# Nanobody substitutions at the surface of a Nocardia NTF2 family protein

A histidine, able both to stack and to hydrogen-bond, sits among aliphatic strand residues at this site on a nuclear transport factor 2 family protein from Nocardia. The binder is a nanobody (VHH). Every structure and verdict here comes from prediction, with no measured affinity behind it.

Target: SELGFSTRAVHAGFDPEGRGHRGRDAIAAFWDKAIAATESIEFLFGDSFACGSEVAFTGLIRSTLGGHVIDAEGVFTYRVDEAGKIAALRAYWEVDRAMKTARPA

Starting nanobody: QVQLVESGGGVVQAGGSLRLSCAASGSISDIATMAWYRQAPGNVRRLVAAISSSDDGINYEDSVRGRFTISRDNAENTVSLQMNSLKPEDTAIYYCNVLYYSTEENGFAISWGQGTQVTVSS

In silico complex, binder last:
Amino acid sequence: SELGFSTRAVHAGFDPEGRGHRGRDAIAAFWDKAIAATESIEFLFGDSFACGSEVAFTGLIRSTLGGHVIDAEGVFTYRVDEAGKIAALRAYWEVDRAMKTARPA
Amino acid sequence: QVQLVESGGGVVQAGGSLRLSCAASGSISDIATMAWYRQAPGNVRRLVAAISSSDDGINYEDSVRGRFTISRDNAENTVSLQMNSLKPEDTAIYYCNVLYYSTEENGFAISWGQGTQVTVSS
């Protein structure tokens, strides 16, 4: 399959109970909504750390919505399976912290 | 879903005052920013004033600074715009918007009001 991975939000940002999105259709539906709600999205990367098939990086996702900018600073992880596809993708960020970054574009 | 209702627009003589109000309703627990925009005929919608949770919590367009005051009532989820020393150039449709976190959508969202007309005559 083209892009086979599952996404799990752990606290703040995706699902407060830590439940993620599983399967290609659910992940696509989530991203379709997220992209449709934003005028632009930019990734600003900090440090990265890798061990085997696991990668963690710090950074932020900068989104522009309705004339406003918001930064979701956090830790982002992914794991790659033996076929080279993303098997898990997780984002750790705090809604309260992101909300305090809101400003006009 | 958050719905917004603006009120307080109208016709006023130059030098006069108006107070706009925008009440947000629905599942509103986490509002990041409430703002007023305006759109004059033939022009794009432009920011007038915003009030947010950030360290620089209040922002004004230069042309209204000192004349307009934005304020918010967190208990009522209402944002207001006090407009003093009004000029014909302030004539426009005024829109409020709200940037908020939606647990239903698991993300940030924007809601816009329907607009309220402000007309300042010479």
């Amino acid at each position: 399959s083209e892009l086979g991975f599952s996404t799990r939000a752990v606290h703040a940002g995706f699902d407060p109970e830590g439940r993620g999105h599983r399967g290609r259709d659910a992940i696509a539906a989530f991203w379709d909504k997220a992209i449709a709600a934003t005028e632009s999205i930019e990734f600003l990367f900090g440090d990265s750390f890798a061990c085997g098939s696991e990668v963690a990086f710090t950074g932020l996702i900068r989104s522009t919505l309705g004339g406003h900018v918001i930064d979701a600073e956090g830790v982002f992880t992914y794991r790659v399976d033996e076929a080279g596809k993303i098997a898990a993708l997780r984002a750790y960020w705090e809604v309260d912290r992101a909300m305090k970054t809101a400003r006009p574009a | 879903q958050v719905q917004l209702v603006e009120s307080g627009g109208g016709v006023v003589q130059a030098g006069g005052s108006l107070r706009l109000s925008c009440a947000a309703s629905g599942s509103i627990s986490d509002i990041a920013t409430m703002a007023w925009y305006r759109q004059a005929p033939g022009n794009v919608r432009r920011l007038v004033a915003a009030i947010s949770s950030s360290d620089d919590g209040i922002n004004y367009e230069d042309s209204v600074r000192g004349r307009f005051t934005i304020s918010r009532d967190n208990a009522e989820n209402t944002v207001s715009l006090q407009m003093n020393s009004l000029k014909p150039e302030d004539t426009a449709i005024y829109y409020c918007n709200v940037l908020y976190y939606s647990t239903e959508e698991n993300g940030f969202a924007i809601s816009w009001g329907q607009g309220t007309q402000v007309t300042v005559s010479s």

Numbering runs sequentially along each chain, without an antibody scheme. Each nanobody mutant is built from and compared with the reference, meaning the best design so far.

## F108M

F108M is strongly disfavored by the calculation. In the reference, CDR3 residue Phe108 rests against target Ile70, Trp93, Ala98 and Met99. The mutant cannot be placed reliably on the target, so there are no new contacts to read. This hydrophobic patch probably suits a broad, rigid ring better than a flexible thioether.

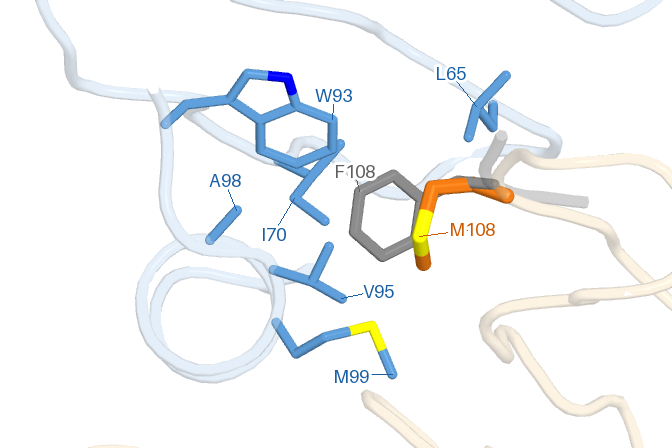
F108M near target Ile70, Trp93, Ala98 and Met99, with the old side chain gray, the new one orange and target residues blue. Throughout, dashed lines are the polar contacts of just the one model drawn; a bond that most other predictions lack is treated as absent in the text.

## A50Q/Y101F

The calculation disfavors A50Q/Y101F. In CDR2, Ala50 only grazes target His68 and Pro104, whereas glutamine hydrogen-bonds to His68 and lies against Arg103 and Pro104. CDR3 position 101 still meets target Val95 without its hydroxyl, and binder Tyr37 gains a bond to the target's Gly67 backbone. These added contacts leave the decline unexplained.

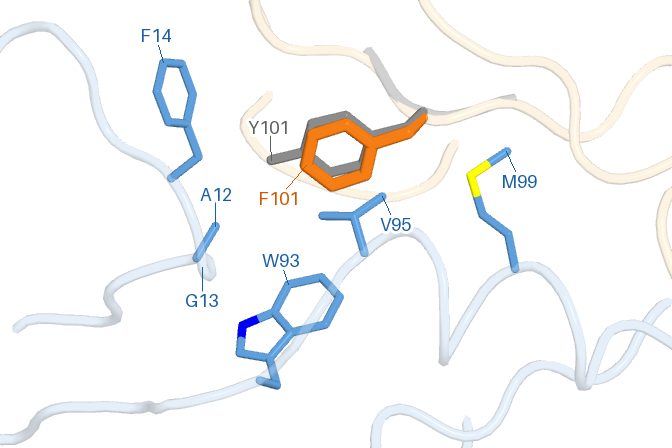
Y101F beside target Phe14, Trp93, Val95 and Met99.

## T33A

T33A is favored and becomes the reference. This CDR1 position touches target His68 before and after, while binder Ser52 picks up contact with target Ala102. Trimming the branched threonine may let the neighboring loop settle closer.

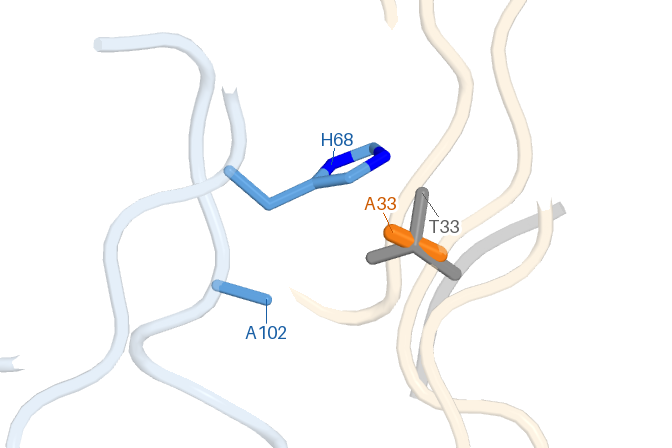
T33A with target His68 and Ala102.

## S52Y/I110V

The calculation favors S52Y/I110V, and both substitutions carry forward. In CDR2, Ser52 touches target Ala102 and bonds to its backbone. Tyrosine spans target His68, Ala102, Arg103 and Pro104, hydrogen-bonding to His68 and the Arg103 backbone. In CDR3, Val110 keeps isoleucine's contacts with target Leu65 and Gly66.

Binder Ala33 loses touch with target His68, and binder Ser54 loses its bond to the Ala102 backbone. The ring's wider coverage plausibly outweighs these losses, although neither substitution is tested alone.

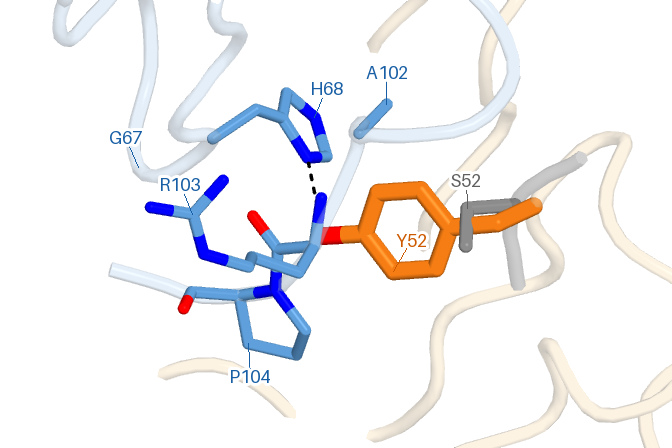
S52Y alongside target His68, Ala102, Arg103 and Pro104.

## N106G

N106G makes no appreciable difference, so the reference stands. Asparagine and glycine alike only brush target Trp93, leaving little side-chain contact to lose at this CDR3 position.

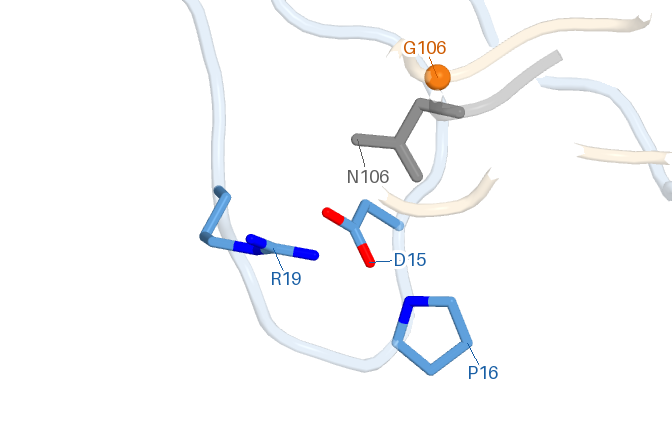
N106G near target Asp15, Pro16 and Arg19.

## I58T/G107F

I58T/G107F comes out level with the reference and is not kept. CDR2 position 58 makes no persistent target contact with either side chain, and neither does Gly107 in CDR3. The new Phe107 reaches target Ala34 on a helix, and binder Phe108 adds target Val95, without a net computed benefit.

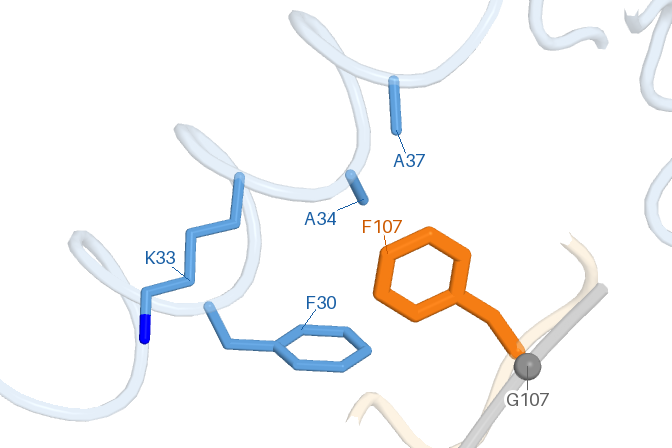
G107F with target Phe30, Lys33, Ala34 and Ala37.

## T103D/G107F

The calculation is indifferent to T103D/G107F, and the reference stays. CDR3 position 103 has no lasting target contact as threonine or aspartate. Here Phe107 lies against target Ser63 and Trp93, which glycine does not engage, and binder Phe108 again adds target Val95. The ring's different location suggests it has no settled seat in this loop.

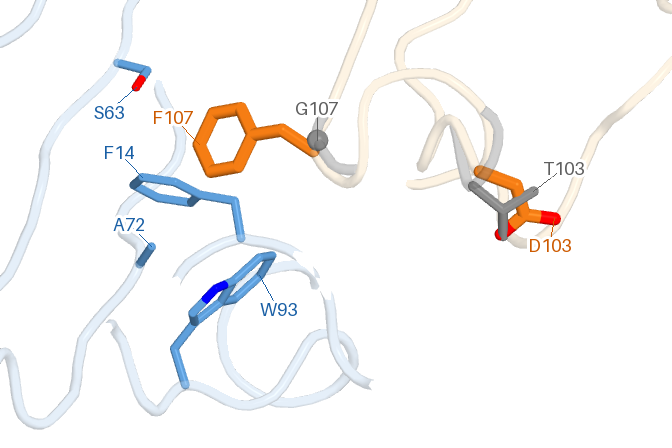
T103D/G107F near target Phe14, Ser63, Ala72 and Trp93.

## Y52F/Y101R

Y52F/Y101R is heavily disfavored. Binder Phe52 retains target Ala102, Arg103 and Pro104 but loses the His68 contact and tyrosine's hydrogen bonds. Binder Arg101 keeps target Val95 while giving up Trp93. Putting a charge in place of a ring beside that hydrophobic surface could be costly, but the two effects cannot be separated.

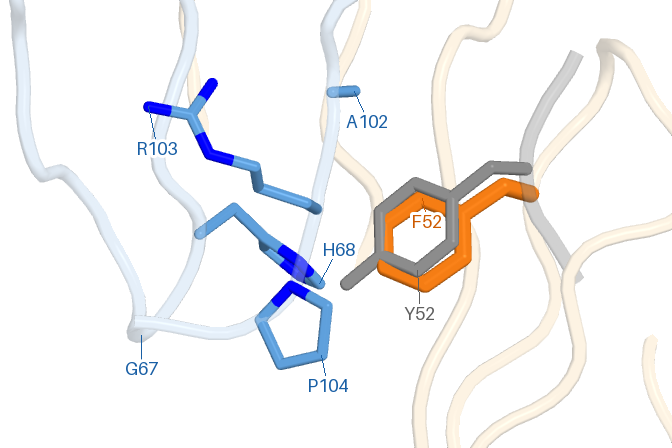
Y52F beside target His68, Ala102, Arg103 and Pro104.

## N106G/G107F

Together, N106G/G107F are favored by the calculation and give a new reference. Where Gly107 offers no stable contact, Phe107 lies along target Phe30, Lys33, Ala34 and Ala37. Binder Gly106 skims target Phe14, Pro16 and Phe30 as well as Trp93, and binder Thr103 gains Pro16.

N106G alone is neutral, as are the Phe107 mutants that retain Asn106. A reasonable inference is that glycine's backbone freedom lets the adjacent ring seat fully against the helix.

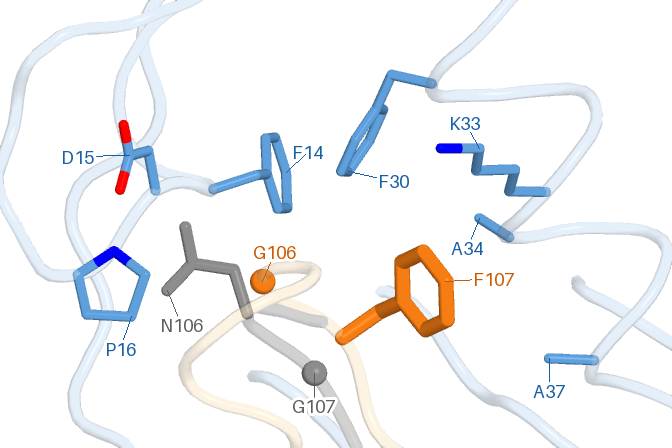
N106G/G107F with target Pro16, Phe30, Lys33, Ala34 and Ala37.

## N59V/N97R

The calculation disfavors N59V/N97R by a wide margin. In CDR2, Val59 keeps little of asparagine's contact with target Pro104. In CDR3, Arg97 touches target Gly66 and preserves the bond to its backbone, but loses the bond to His68.

Elsewhere, binder Tyr52 loses its bond to target Arg103, and binder Thr103 and Phe107 leave target Pro16 and Ala37, respectively, though binder Phe108 gains target Leu65. Such scattered changes suggest a shifted fit, perhaps from arginine's bulk, but either substitution could contribute.

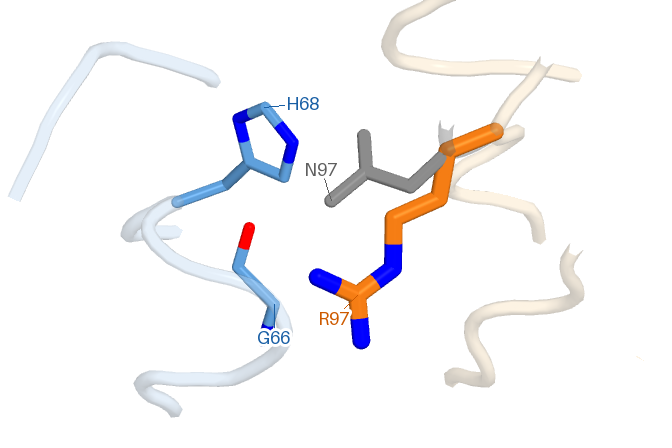
N97R next to target Gly66 and His68.

## E105D

E105D is neither favored nor disfavored, so glutamate stays. Either acid at this CDR3 position forms a salt bridge with target Lys33, whose flexible side chain can presumably accommodate the shorter reach.

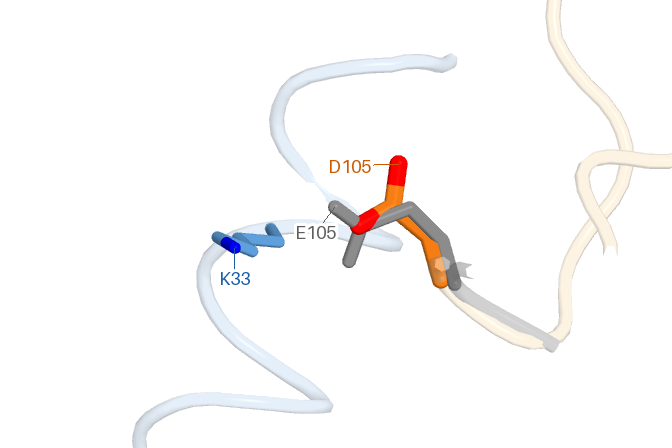
E105D with target Lys33.

## A109L

A109L is favored by the calculation and joins the reference. In CDR3, Ala109 only grazes target Leu65, and leucine makes similarly faint contact with Leu65 and Ala37. Binder framework residue Tyr37 gains a hydrogen bond to the target's Gly67 backbone. The benefit may be indirect, since leucine's own contacts hardly account for it.

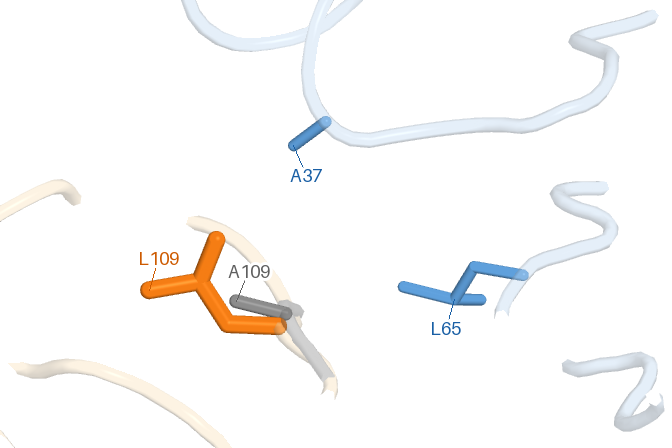
A109L near target Ala37 and Leu65.

## Y52R

Y52R leaves the prediction essentially unchanged and is not adopted. Arginine gives up tyrosine's contacts with target His68, Arg103 and Pro104, instead lying against Lys100 and Ala102 and bonding to the Ala102 backbone. Tyrosine's particular hydrogen bonds therefore appear replaceable when another long side chain engages this stretch.

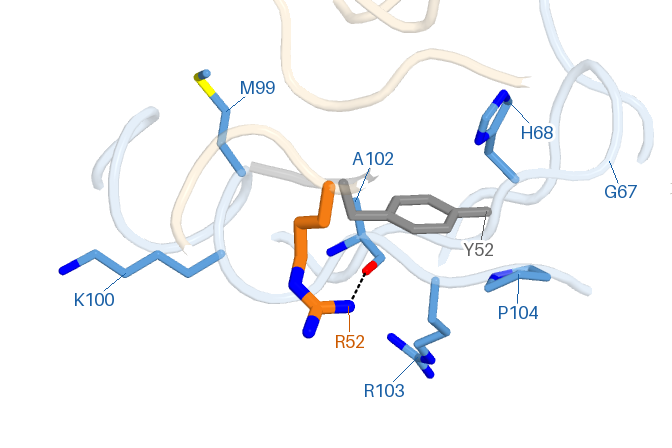
Y52R among target His68, Lys100, Ala102, Arg103 and Pro104.

## A32M/Y52D

The calculation disfavors A32M/Y52D. CDR1 position 32 meets target Met99 with either side chain, although binder Asp30 loses its contact there. Binder Asp52 retains only a trace of contact with target Ala102 out of tyrosine's whole network. The short acid probably covers too little surface, though the new methionine may share responsibility.

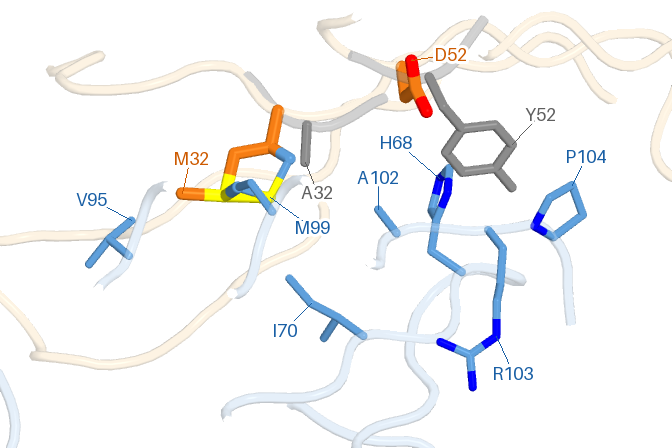
A32M/Y52D with target His68, Met99, Ala102, Arg103 and Pro104.

## A35G/E105S

A35G/E105S is disfavored relative to the reference. Glycine at CDR1 position 35 loses alanine's light touch on target His68, and binder Ser105 cannot form the salt bridge to target Lys33. Binder Tyr37 and Phe107 lose target Gly67 and Ala37, respectively, while binder Ala33 and Leu99 gain target His68 and Ile70. The missing charge, a looser backbone at the glycine, or both could matter.

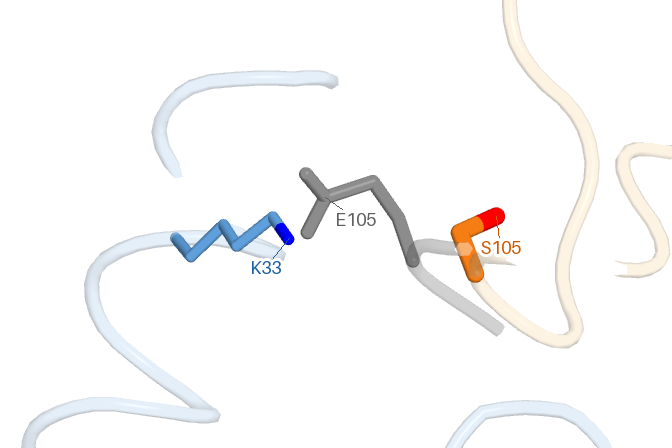
E105S beside target Lys33.

## N59S/L109R

With N59S/L109R, the calculation sees no real change, and the reference is retained. Binder Ser59 has less contact with target Pro104 than asparagine does, and binder Arg109, like leucine, only skirts target Ala37 and Leu65. The salt bridge from binder Glu105 to target Lys33 also disappears, suggesting that it is not indispensable.

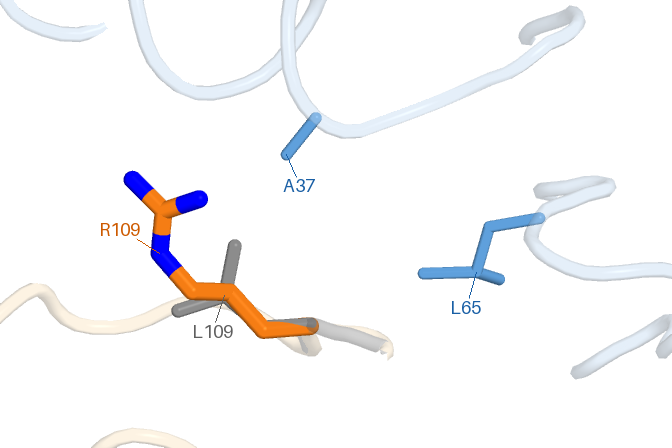
L109R near target Ala37 and Leu65.

## The resulting design and what the target wants

The best design is the reference established by A109L, carrying T33A/S52Y/N106G/G107F/A109L/I110V. The calculation strongly favors it over the start and models its interface with confidence.

Final nanobody: QVQLVESGGGVVQAGGSLRLSCAASGSISDIAAMAWYRQAPGNVRRLVAAIYSSDDGINYEDSVRGRFTISRDNAENTVSLQMNSLKPEDTAIYYCNVLYYSTEEGFFLVSWGQGTQVTVSS

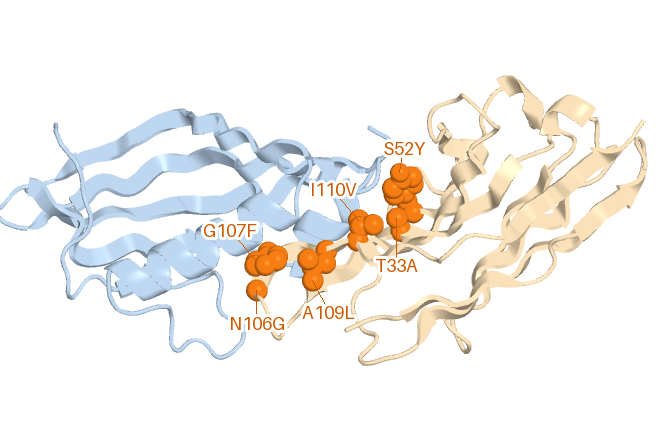
The final complex, with the target pale blue, the binder pale orange and side chains that differ from the start as orange spheres.

The predictions favor aromatic CDR3 side chains on the target's hydrophobic patches. Binder Phe108 covers target Ile70, Trp93, Ala98 and Met99, while binder Tyr101 meets target Pro16, Trp93 and Val95. Binder Phe107 lines the target helix from Phe30 to Ala37 and is favored when glycine precedes it.

Around target Gly66 to His68, the favored arrangement uses hydrogen bonds from binder Tyr37 and Asn97, with a small alanine at binder position 33. Binder Leu99 and Val110 supply aliphatic contact with target Leu65. Binder position 52 appears to suit a long hydrogen-bonding side chain, tyrosine or arginine, that reaches the target loop around Ala102. Either acid serves at binder position 105, and leucine is favored over alanine at 109.

The clearest thing to avoid, by these predictions, is methionine in place of the binder's Phe108 ring. Arginine at binder position 97 or 101, aspartate at 52 and glutamine at 50 also deserve caution, as does A35G/E105S, although all of that evidence comes from paired substitutions.